A nanobody interface with a FAS1-like dehydratase domain

The target was a FAS1-like dehydratase domain-containing protein from Actinomycetes, with the sequence: MAVDPSLAGRTFPPTPPYPVSDERLREFARATGSTYDGESAPATFPIVVAFQAMTGLMQDPAVGIALHRVVHGDQRFTYTRPVRPGDVLTATLTVDSLRQIGGADIIGTRSEIADADGAPVCTAFATLVHKGEDA

The starting binder was a nanobody (VHH), with the sequence: QVQLVESGGGLVQAGGSLRLSCAASGFTFPPLIMGWYRQAPGKQRELVAAISSRGRTDYADFVKGRFTISRGNAKNTVYLQMNSLSVEDTAVYYCATKTFDVARAGFTLYWGQGTQVTVSS

Co-folded model of the target and the binder:
């Protein structure tokens, strides 16, 4: 199975809506050792929705990813505004880059996270490394 | 907290069959993939079969249609039906799962203790 070399630039369907509840934010903060004051989500919280978007990429048969060979690399976020309880979020993933180095596929992704009105909230950047089969 | 419990290994004669089972629990996020790896003495651990949360399967080339991976109705149970076994299939078989780990901010691969499969000639 080989990763589609034309992957860069491809956009994937938006994730299902994810309602952000106070309870979910408290649970995330507890699990990660971060703080949650009842007003703004912890800064890494959007990973919950971004991973759903990355799952859509990784499980698409046209992409050619062997799931047992994929690992998560770098992760970062840029915000238009904080996530708040009551938000309903969707993520839309685009593959920014594909580099094929030393038998590995290095996939740069950007997930645009929007609220129920379609207004931008956050952009999540993630690297996925897919190890190819030995030559 | 993530726990994988294998069962179904044992001694079988060549040409025989075994069915391995794995029950997984303790996830914060649903498993992305569940599967089976094996390790024979003196060899590296290698993939046997994997199945995604959406039912997509992947098999190592050496399986050659002899093994079938499936998920149970509970989604956190995975089975490996092994038919037409040969002595080359003798190994410890490990259940494995990959899921998002919030504390590590990424995918983590979790392993069971392993179950021995021995194929006698």
């Amino acid at each position: 199975m080989a990763v589609d070399p034309s992957l860069a630039g491809r956009t994937f369907p938006p994730t299902p809506p994810y309602p952000v509840s106070d309870e979910r934010l408290r649970e995330f903060a507890r699990a990660t050792g971060s703080t949650y004051d009842g007003e703004s989500a912890p800064a890494t919280f959007p990973i919950v929705v971004a991973f759903q978007a990355m799952t859509g990429l990784m499980q698409d048969p046209a992409v050619g990813i062997a799931l047992h060979r994929v690992v998560h690399g770098d992760q970062r976020f840029t915000y238009t505004r904080p996530v708040r309880p009551g938000d309903v979020l969707t993520a839309t993933l685009t593959v920014d880059s594909l580099r094929q180095i030393g038998g590995a596929d290095i996939i740069g992704t950007r997930s645009e996270i929007a609220d129920a009105d379609g207004a931008p909230v956050c952009t999540a950047f993630a690297t996925l490394v897919h190890k190819g089969e030995d030559a | 907290q993530v726990q994988l419990v294998e069962s179904g290994g044992g001694l079988v004669q060549a040409g025989g069959s075994l069915r391995l089972s794995c029950a997984a629990s303790g996830f914060t996020f649903p498993p992305l993939i569940m599967g089976w790896y094996r390790q024979a003495p003196g060899k590296q651990r290698e993939l046997v079969a994997a199945i995604s949360s959406r039912g997509r399967t992947d098999y190592a080339d050496f399986v050659k249609g002899r093994f079938t991976i499936s998920r149970g109705n509970a989604k956190n149970t995975v089975y490996l039906q092994m038919n037409s076994l040969s002595v080359e299939d003798t190994a410890v078989y490990y259940c494995a799962t990959k899921t998002f780990d919030v504390a590590r901010a990424g995918f983590t691969l979790y392993w069971g203790q392993g179950t021995q499969v021995t194929v006698s000639s």

The site combined a largely hydrophobic helical surface, including target Phe28, Ile47, Phe51, Met58 and Leu67, with polar Gln59 and His68 and a strand carrying Val70 and His72. The nanobody approached it with all three binding loops, CDR1, CDR2 and CDR3. Residues were numbered sequentially along each chain, without an antibody numbering scheme. All structures and binding effects were computed, so experiments might show something different. Each design was compared with the reference, the best design up to that point, beginning with the starting nanobody.

The first edit, F100R in CDR3, decreased predicted affinity. Binder Phe100 had rested against target Ile47 and Phe51, whereas the arginine design could not be placed reliably on the target. A charged group probably suited this nonpolar patch poorly, although no dependable structure was available to support that reading.

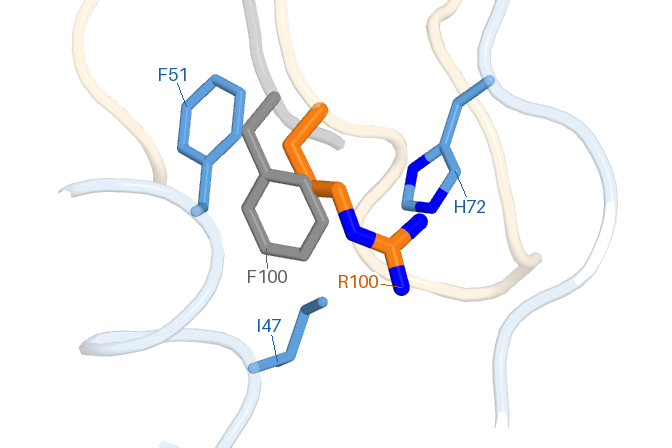
F100R is shown beside target Ile47, Phe51 and His72, with the old side chain in gray, the new one in orange and target residues in blue. Here and below, any dashes link polar atoms that lie close in one sampled model; only those that persist from model to model count as bonds in the text.

In CDR2, R56S left predicted affinity about the same. Binder Arg56 had formed a hydrogen bond to the backbone of target Ile65, and serine kept no consistent contact. The bond therefore appeared to contribute little net benefit, and the reference stayed as it was.

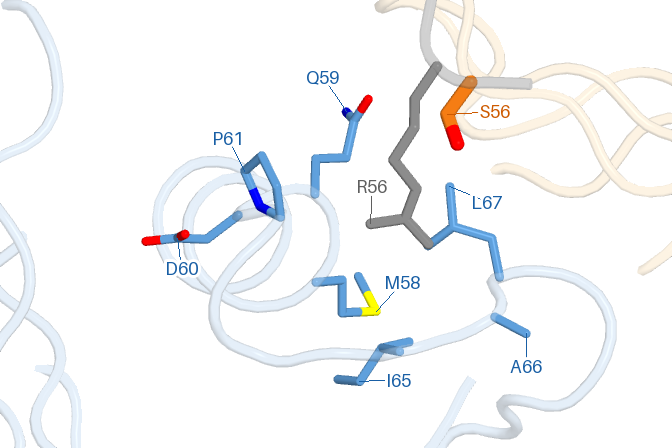
R56S is shown with the target segment around Pro61 and Ile65.

S53N was expected neither to help nor to hurt, and it was not kept. Both serine and asparagine at this CDR2 position hydrogen bonded to target Gln59, suggesting that either small polar side chain could serve the same partner.

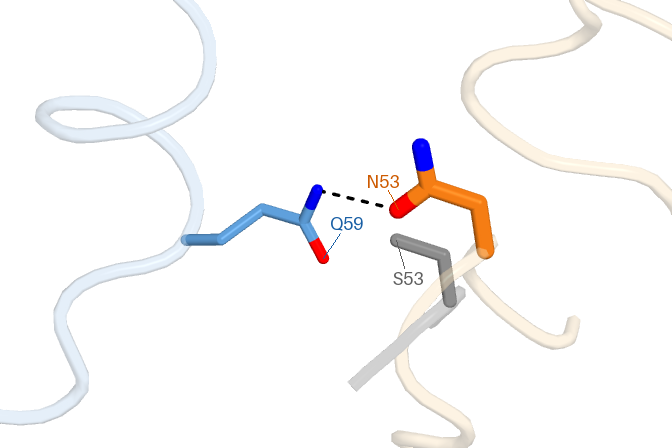
S53N is shown next to target Gln59.

Predicted affinity fell with K98I in CDR3. Binder Lys98 had donated hydrogen bonds to the backbone of target Leu67 and Val70, near the end of a short helical stretch, where exposed carbonyl oxygens can readily accept a lysine ammonium group. An isoleucine side chain cannot make such bonds, a plausible reason for the decrease, but the modelled complex was too uncertain to interpret.

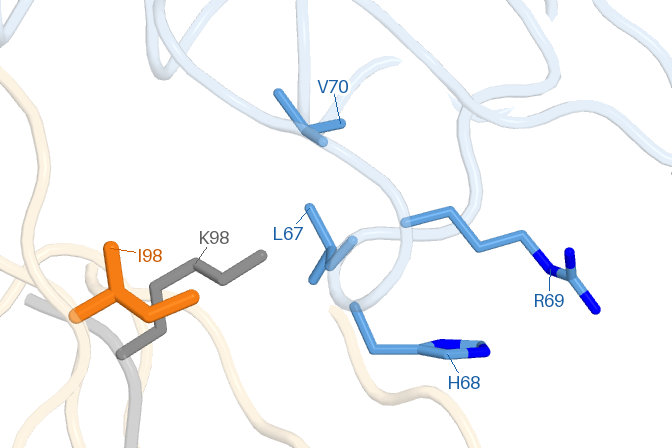
K98I is shown with target Leu67, His68, Arg69 and Val70.

F100V made no appreciable difference to predicted affinity and was set aside. Valine kept the contact with target Phe51 but not that with Ile47. Elsewhere, binder Leu32 moved from target Leu67 to Phe51 and CDR3 picked up target Ala31 and Thr44, while binder Ile33 lost target His68 and binder Ser53 lost its hydrogen bond. Taken with the arginine result, this suggested that nonpolar character mattered more at position 100 than an aromatic ring.

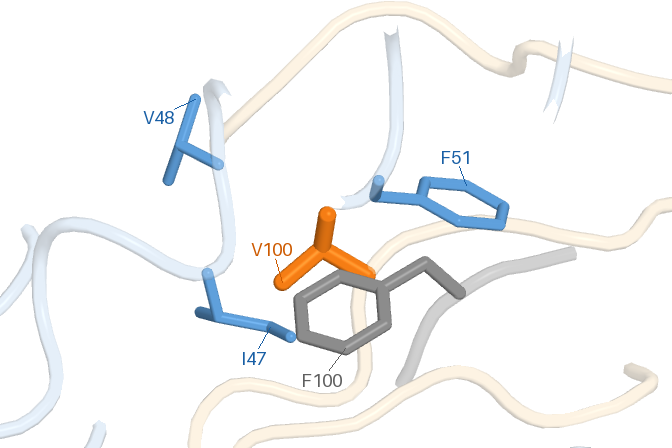
F100V is shown against target Ile47, Val48 and Phe51.

K98T was expected to hurt binding. No trustworthy arrangement of the complex emerged once the binder lysine that bonded to target Leu67 and Val70 was replaced. Threonine can donate a hydrogen bond, but it is short and uncharged, so polarity alone seemed an inadequate substitute.

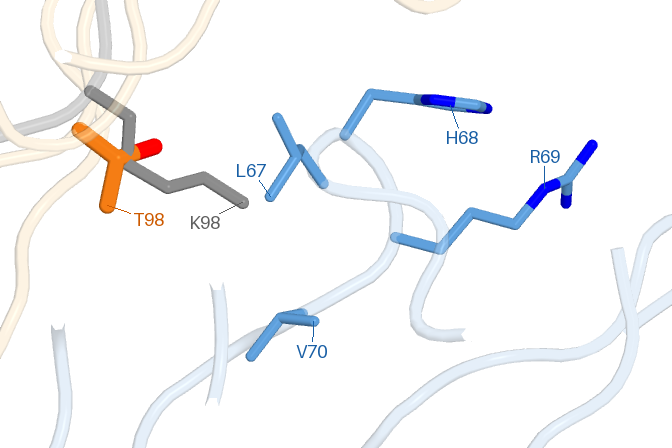
K98T is shown beside the target stretch from Leu67 to Val70.

I33Y, in CDR1, increased predicted affinity, and this design became the reference. Binder Tyr33 lay against target Leu67 and His68, as isoleucine had, while neighbouring binder Leu32 lost its contact with Leu67. Because the partners of position 33 were unchanged, the contacts did not directly explain the gain. A broad aromatic ring may have covered the leucine and histidine more fully than a branched aliphatic side chain.

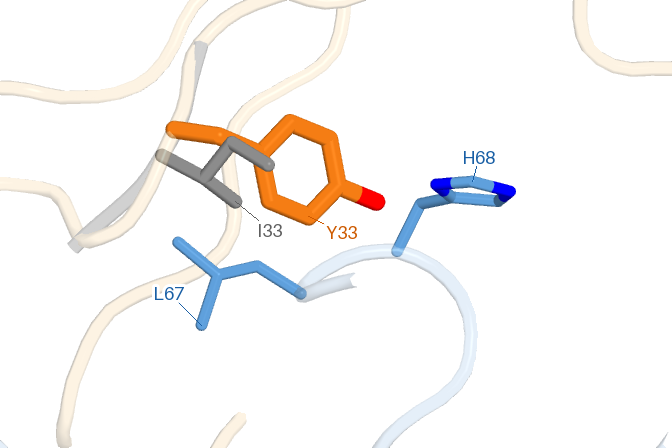
I33Y is shown with target Leu67 and His68.

With the adjacent edit L32Y, predicted affinity held level. Binder Leu32 had touched target Thr55 and Met58; tyrosine kept both, reached Phe51 and Leu67, and bonded to the Leu67 backbone. Binder Phe29 and Ser52 also gained contacts. However, binder Lys98 lost its own bond to that backbone, and binder Ser53 and Asp58 parted from target Gln59 and His68, respectively. The gains and losses may have cancelled, and Leu32 was retained.

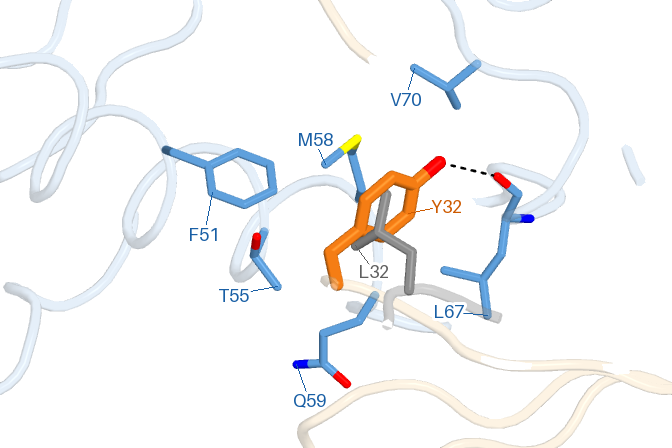
L32Y is shown among target Phe51, Thr55, Met58 and Leu67.

F107V, in CDR3, lowered predicted affinity. The ring of binder Phe107 had spanned target Phe51, Met58, His72 and Leu128, bridging the helical and strand sides of the site. Valine reached only Phe51 and His72. A new contact between binder Val102 and target Ala31 apparently did not make up for the reduced hydrophobic coverage.

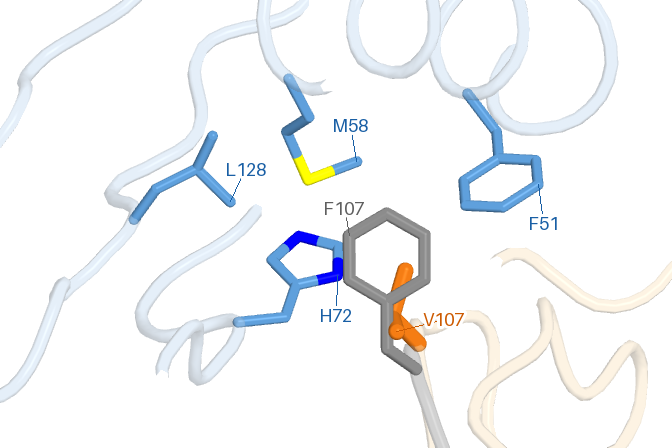
F107V is shown with target Phe51, Met58, His72 and Leu128.

The K98G design had lower predicted affinity than the reference. With no side chain, binder Gly98 lost the bonds to the backbone of target Leu67 and Val70 and made no lasting contact. The effect spread along CDR3: binder Phe100 shifted from target Ile47 towards Met54 and Met58, and binder Phe107 left target Phe51. The lysine may thus also have helped to position the loop.

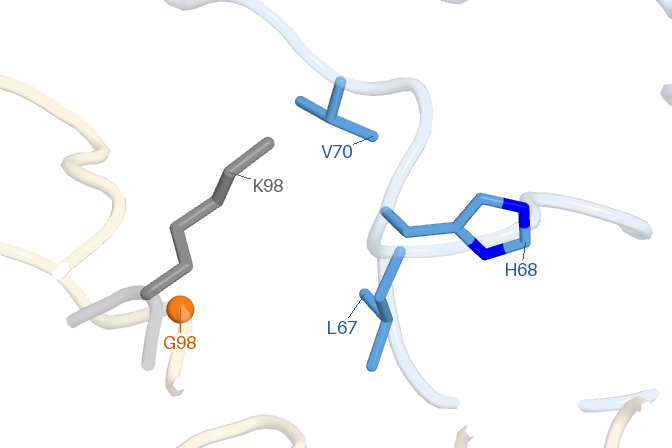
K98G is shown near target Leu67, His68 and Val70.

A105L was expected to help binding and was carried forward with I33Y. Binder Ala105 had only grazed target His72, whereas leucine extended from CDR3 to rest on target Thr44. Binder Phe100 and Phe107 gained contacts with target His72 and Val70, respectively, and binder Ser52 bonded to target Gln59, although binder Asp58 left target His68. The larger aliphatic side chain probably filled space that alanine had left open.

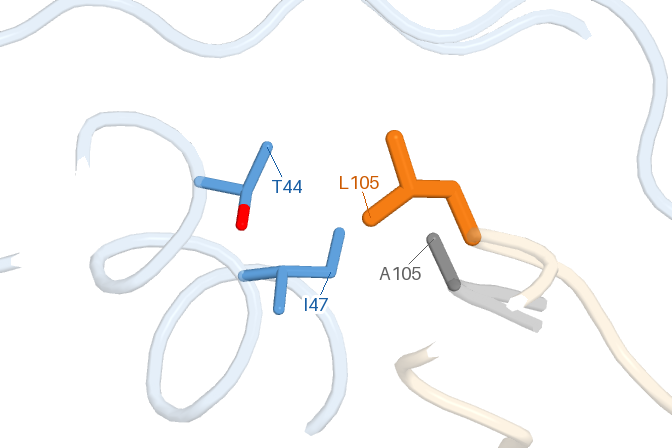
A105L is shown beside target Thr44 and Ile47.

L105I left predicted affinity essentially unchanged, so leucine stayed. In place of the contact with target Thr44, isoleucine lay against Ile47 and Gln75, and its backbone hydrogen bonded to His72. A few contacts elsewhere were exchanged as well. The position seemed to accept either bulky aliphatic residue without depending on one particular partner.

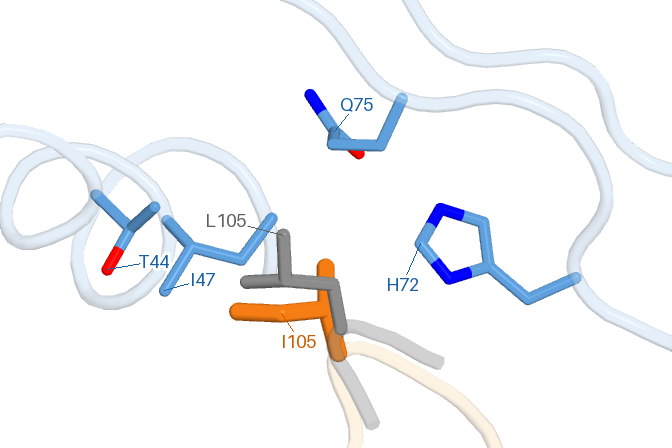
L105I is shown with target Thr44, Ile47, His72 and Gln75.

F107T was neutral for predicted affinity and was not adopted. Threonine retained target Phe51 and His72, gave up the ring's contacts with Met58, Val70, Val71 and Leu128, and added a hydrogen bond to the His72 backbone. That bond may have offset the lost packing in a way that similarly sized valine could not. The two edits were made on different references, however, so Leu105 could also have played a part.

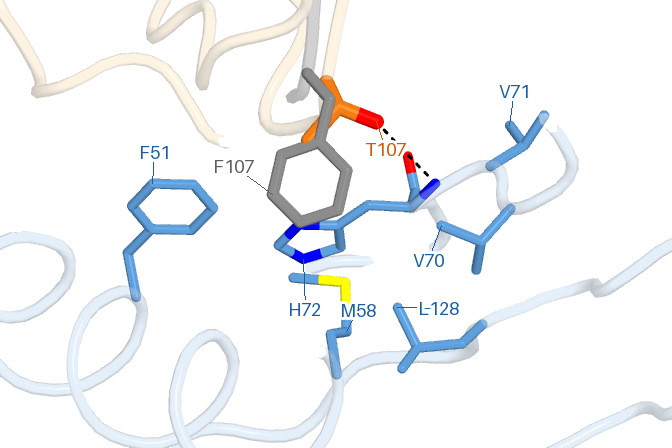
F107T is shown among target Phe51, Met58, Val70, His72 and Leu128.

Predicted affinity was about the same after G106Q, and the reference kept its glycine. Both residues at this CDR3 position merely brushed target His72. The added side chain was tolerated but found no new partner.

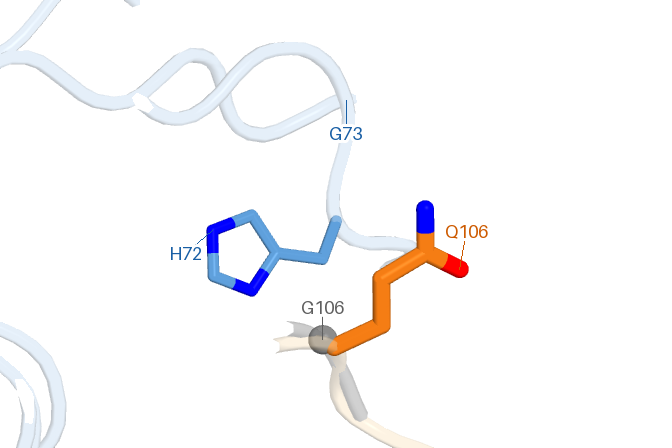
G106Q is shown next to target His72 and Gly73.

R56H raised predicted affinity and joined I33Y/A105L in the reference. Histidine gave up the arginine's bond to the backbone of target Ile65 and made only glancing contact with Pro61, while nearby binder Asp58 gained a hydrogen bond to target His68. Removing arginine was unlikely to be the whole explanation, since serine had been neutral earlier. An indirect effect on CDR2 was possible, but the histidine's own contacts did not account for the result.

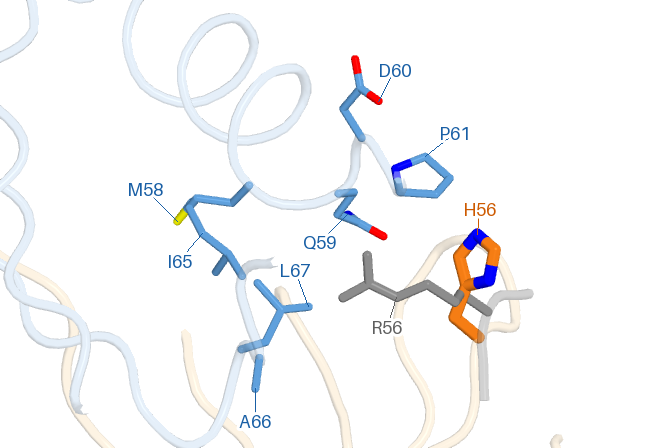
R56H is shown with target residues including Gln59, Pro61 and Ile65.

K98L caused a large decrease in predicted affinity. In this reference, binder Lys98 bonded to the backbone of target Leu67, His68 and Val70, whereas leucine scarcely reached Leu67. Binder Leu32, Asp58 and Phe107 also lost their respective contacts with target Phe51, His68 and Val70. As with the other replacements here, the likely cause was the absence of a long, positively charged hydrogen bond donor.

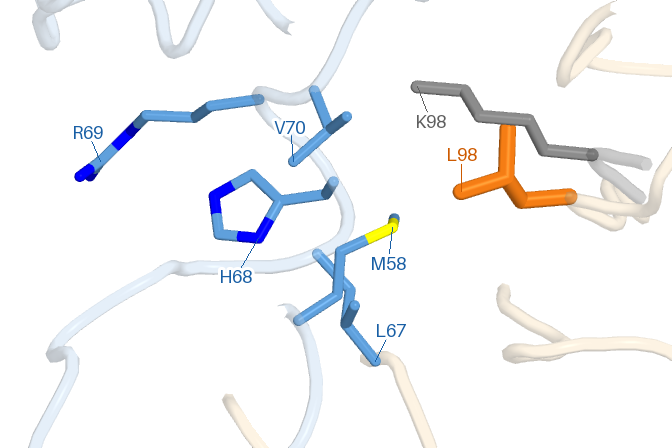
K98L is shown with target Met58 and the stretch from Leu67 to Val70.

F107A was expected to hurt binding. Of the phenylalanine's target partners, Phe51, Met58, Val70, His72 and Leu128, alanine kept only Phe51, and binder Lys98 lost its bond to the backbone of target His68. Like valine, alanine removed hydrophobic bulk without offering threonine's hydroxyl, which probably left the lost packing uncompensated.

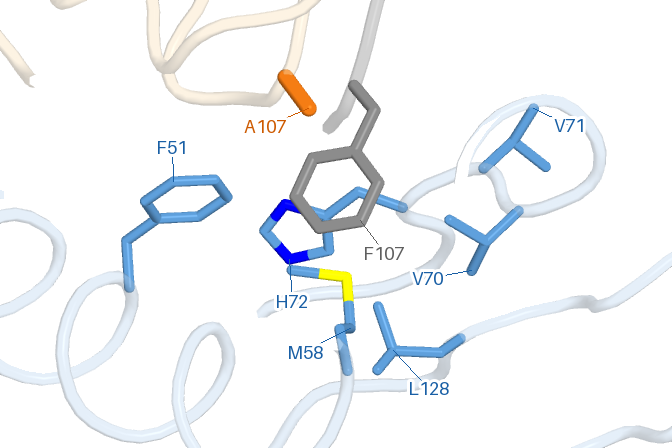
F107A is shown against target Phe51, Met58, Val70, His72 and Leu128.

In CDR1, T28L increased predicted affinity and was kept. Binder Thr28 had made only marginal contact with target Ala31, whereas leucine settled against it, and binder Asp58 gained packing against target His68. The longer nonpolar side chain plausibly extended the hydrophobic interface over the alanine's methyl group.

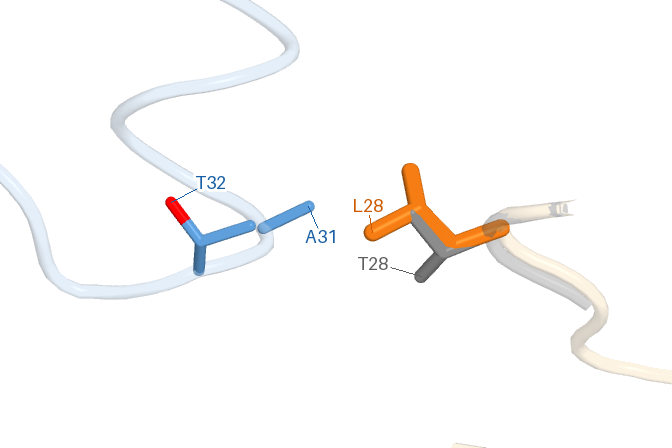
T28L is shown beside target Ala31 and Thr32.

The best design overall carried T28L/I33Y/R56H/A105L. Its interface was modelled with confidence, and it ranked far above the starting nanobody in predicted binding. Its sequence was: QVQLVESGGGLVQAGGSLRLSCAASGFLFPPLYMGWYRQAPGKQRELVAAISSRGHTDYADFVKGRFTISRGNAKNTVYLQMNSLSVEDTAVYYCATKTFDVARLGFTLYWGQGTQVTVSS

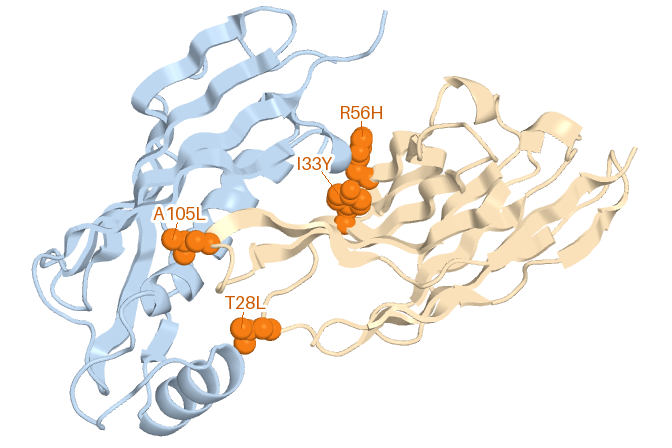
The whole final complex is shown with the target in pale blue, the binder in pale orange and the side chains of T28L/I33Y/R56H/A105L as orange spheres.

Overall, the predictions favored a binder that combined a polar anchor with broad hydrophobic coverage. The anchor was binder Lys98, bonded to the backbone of target Leu67 and Val70. Beside it, position 100 suited a nonpolar side chain against target Phe51, and position 107 suited phenylalanine reaching target Met58 and Leu128, or threonine bonded to the backbone of target His72. Binder Phe29, Leu32 and Val102 covered more of the helical surface, and binder Ser52, Ser53 and Arg54 bonded to target Gln59, although of these only positions 32 and 53 were varied.

Around that core, the predictions favored leucine at binder position 28, tyrosine at 33, histidine at 56, and leucine or isoleucine at 105. Extra bulk at 32 or 106 brought no expected benefit. They argued against replacing Lys98, placing arginine at 100, or shrinking Phe107 to a small nonpolar residue.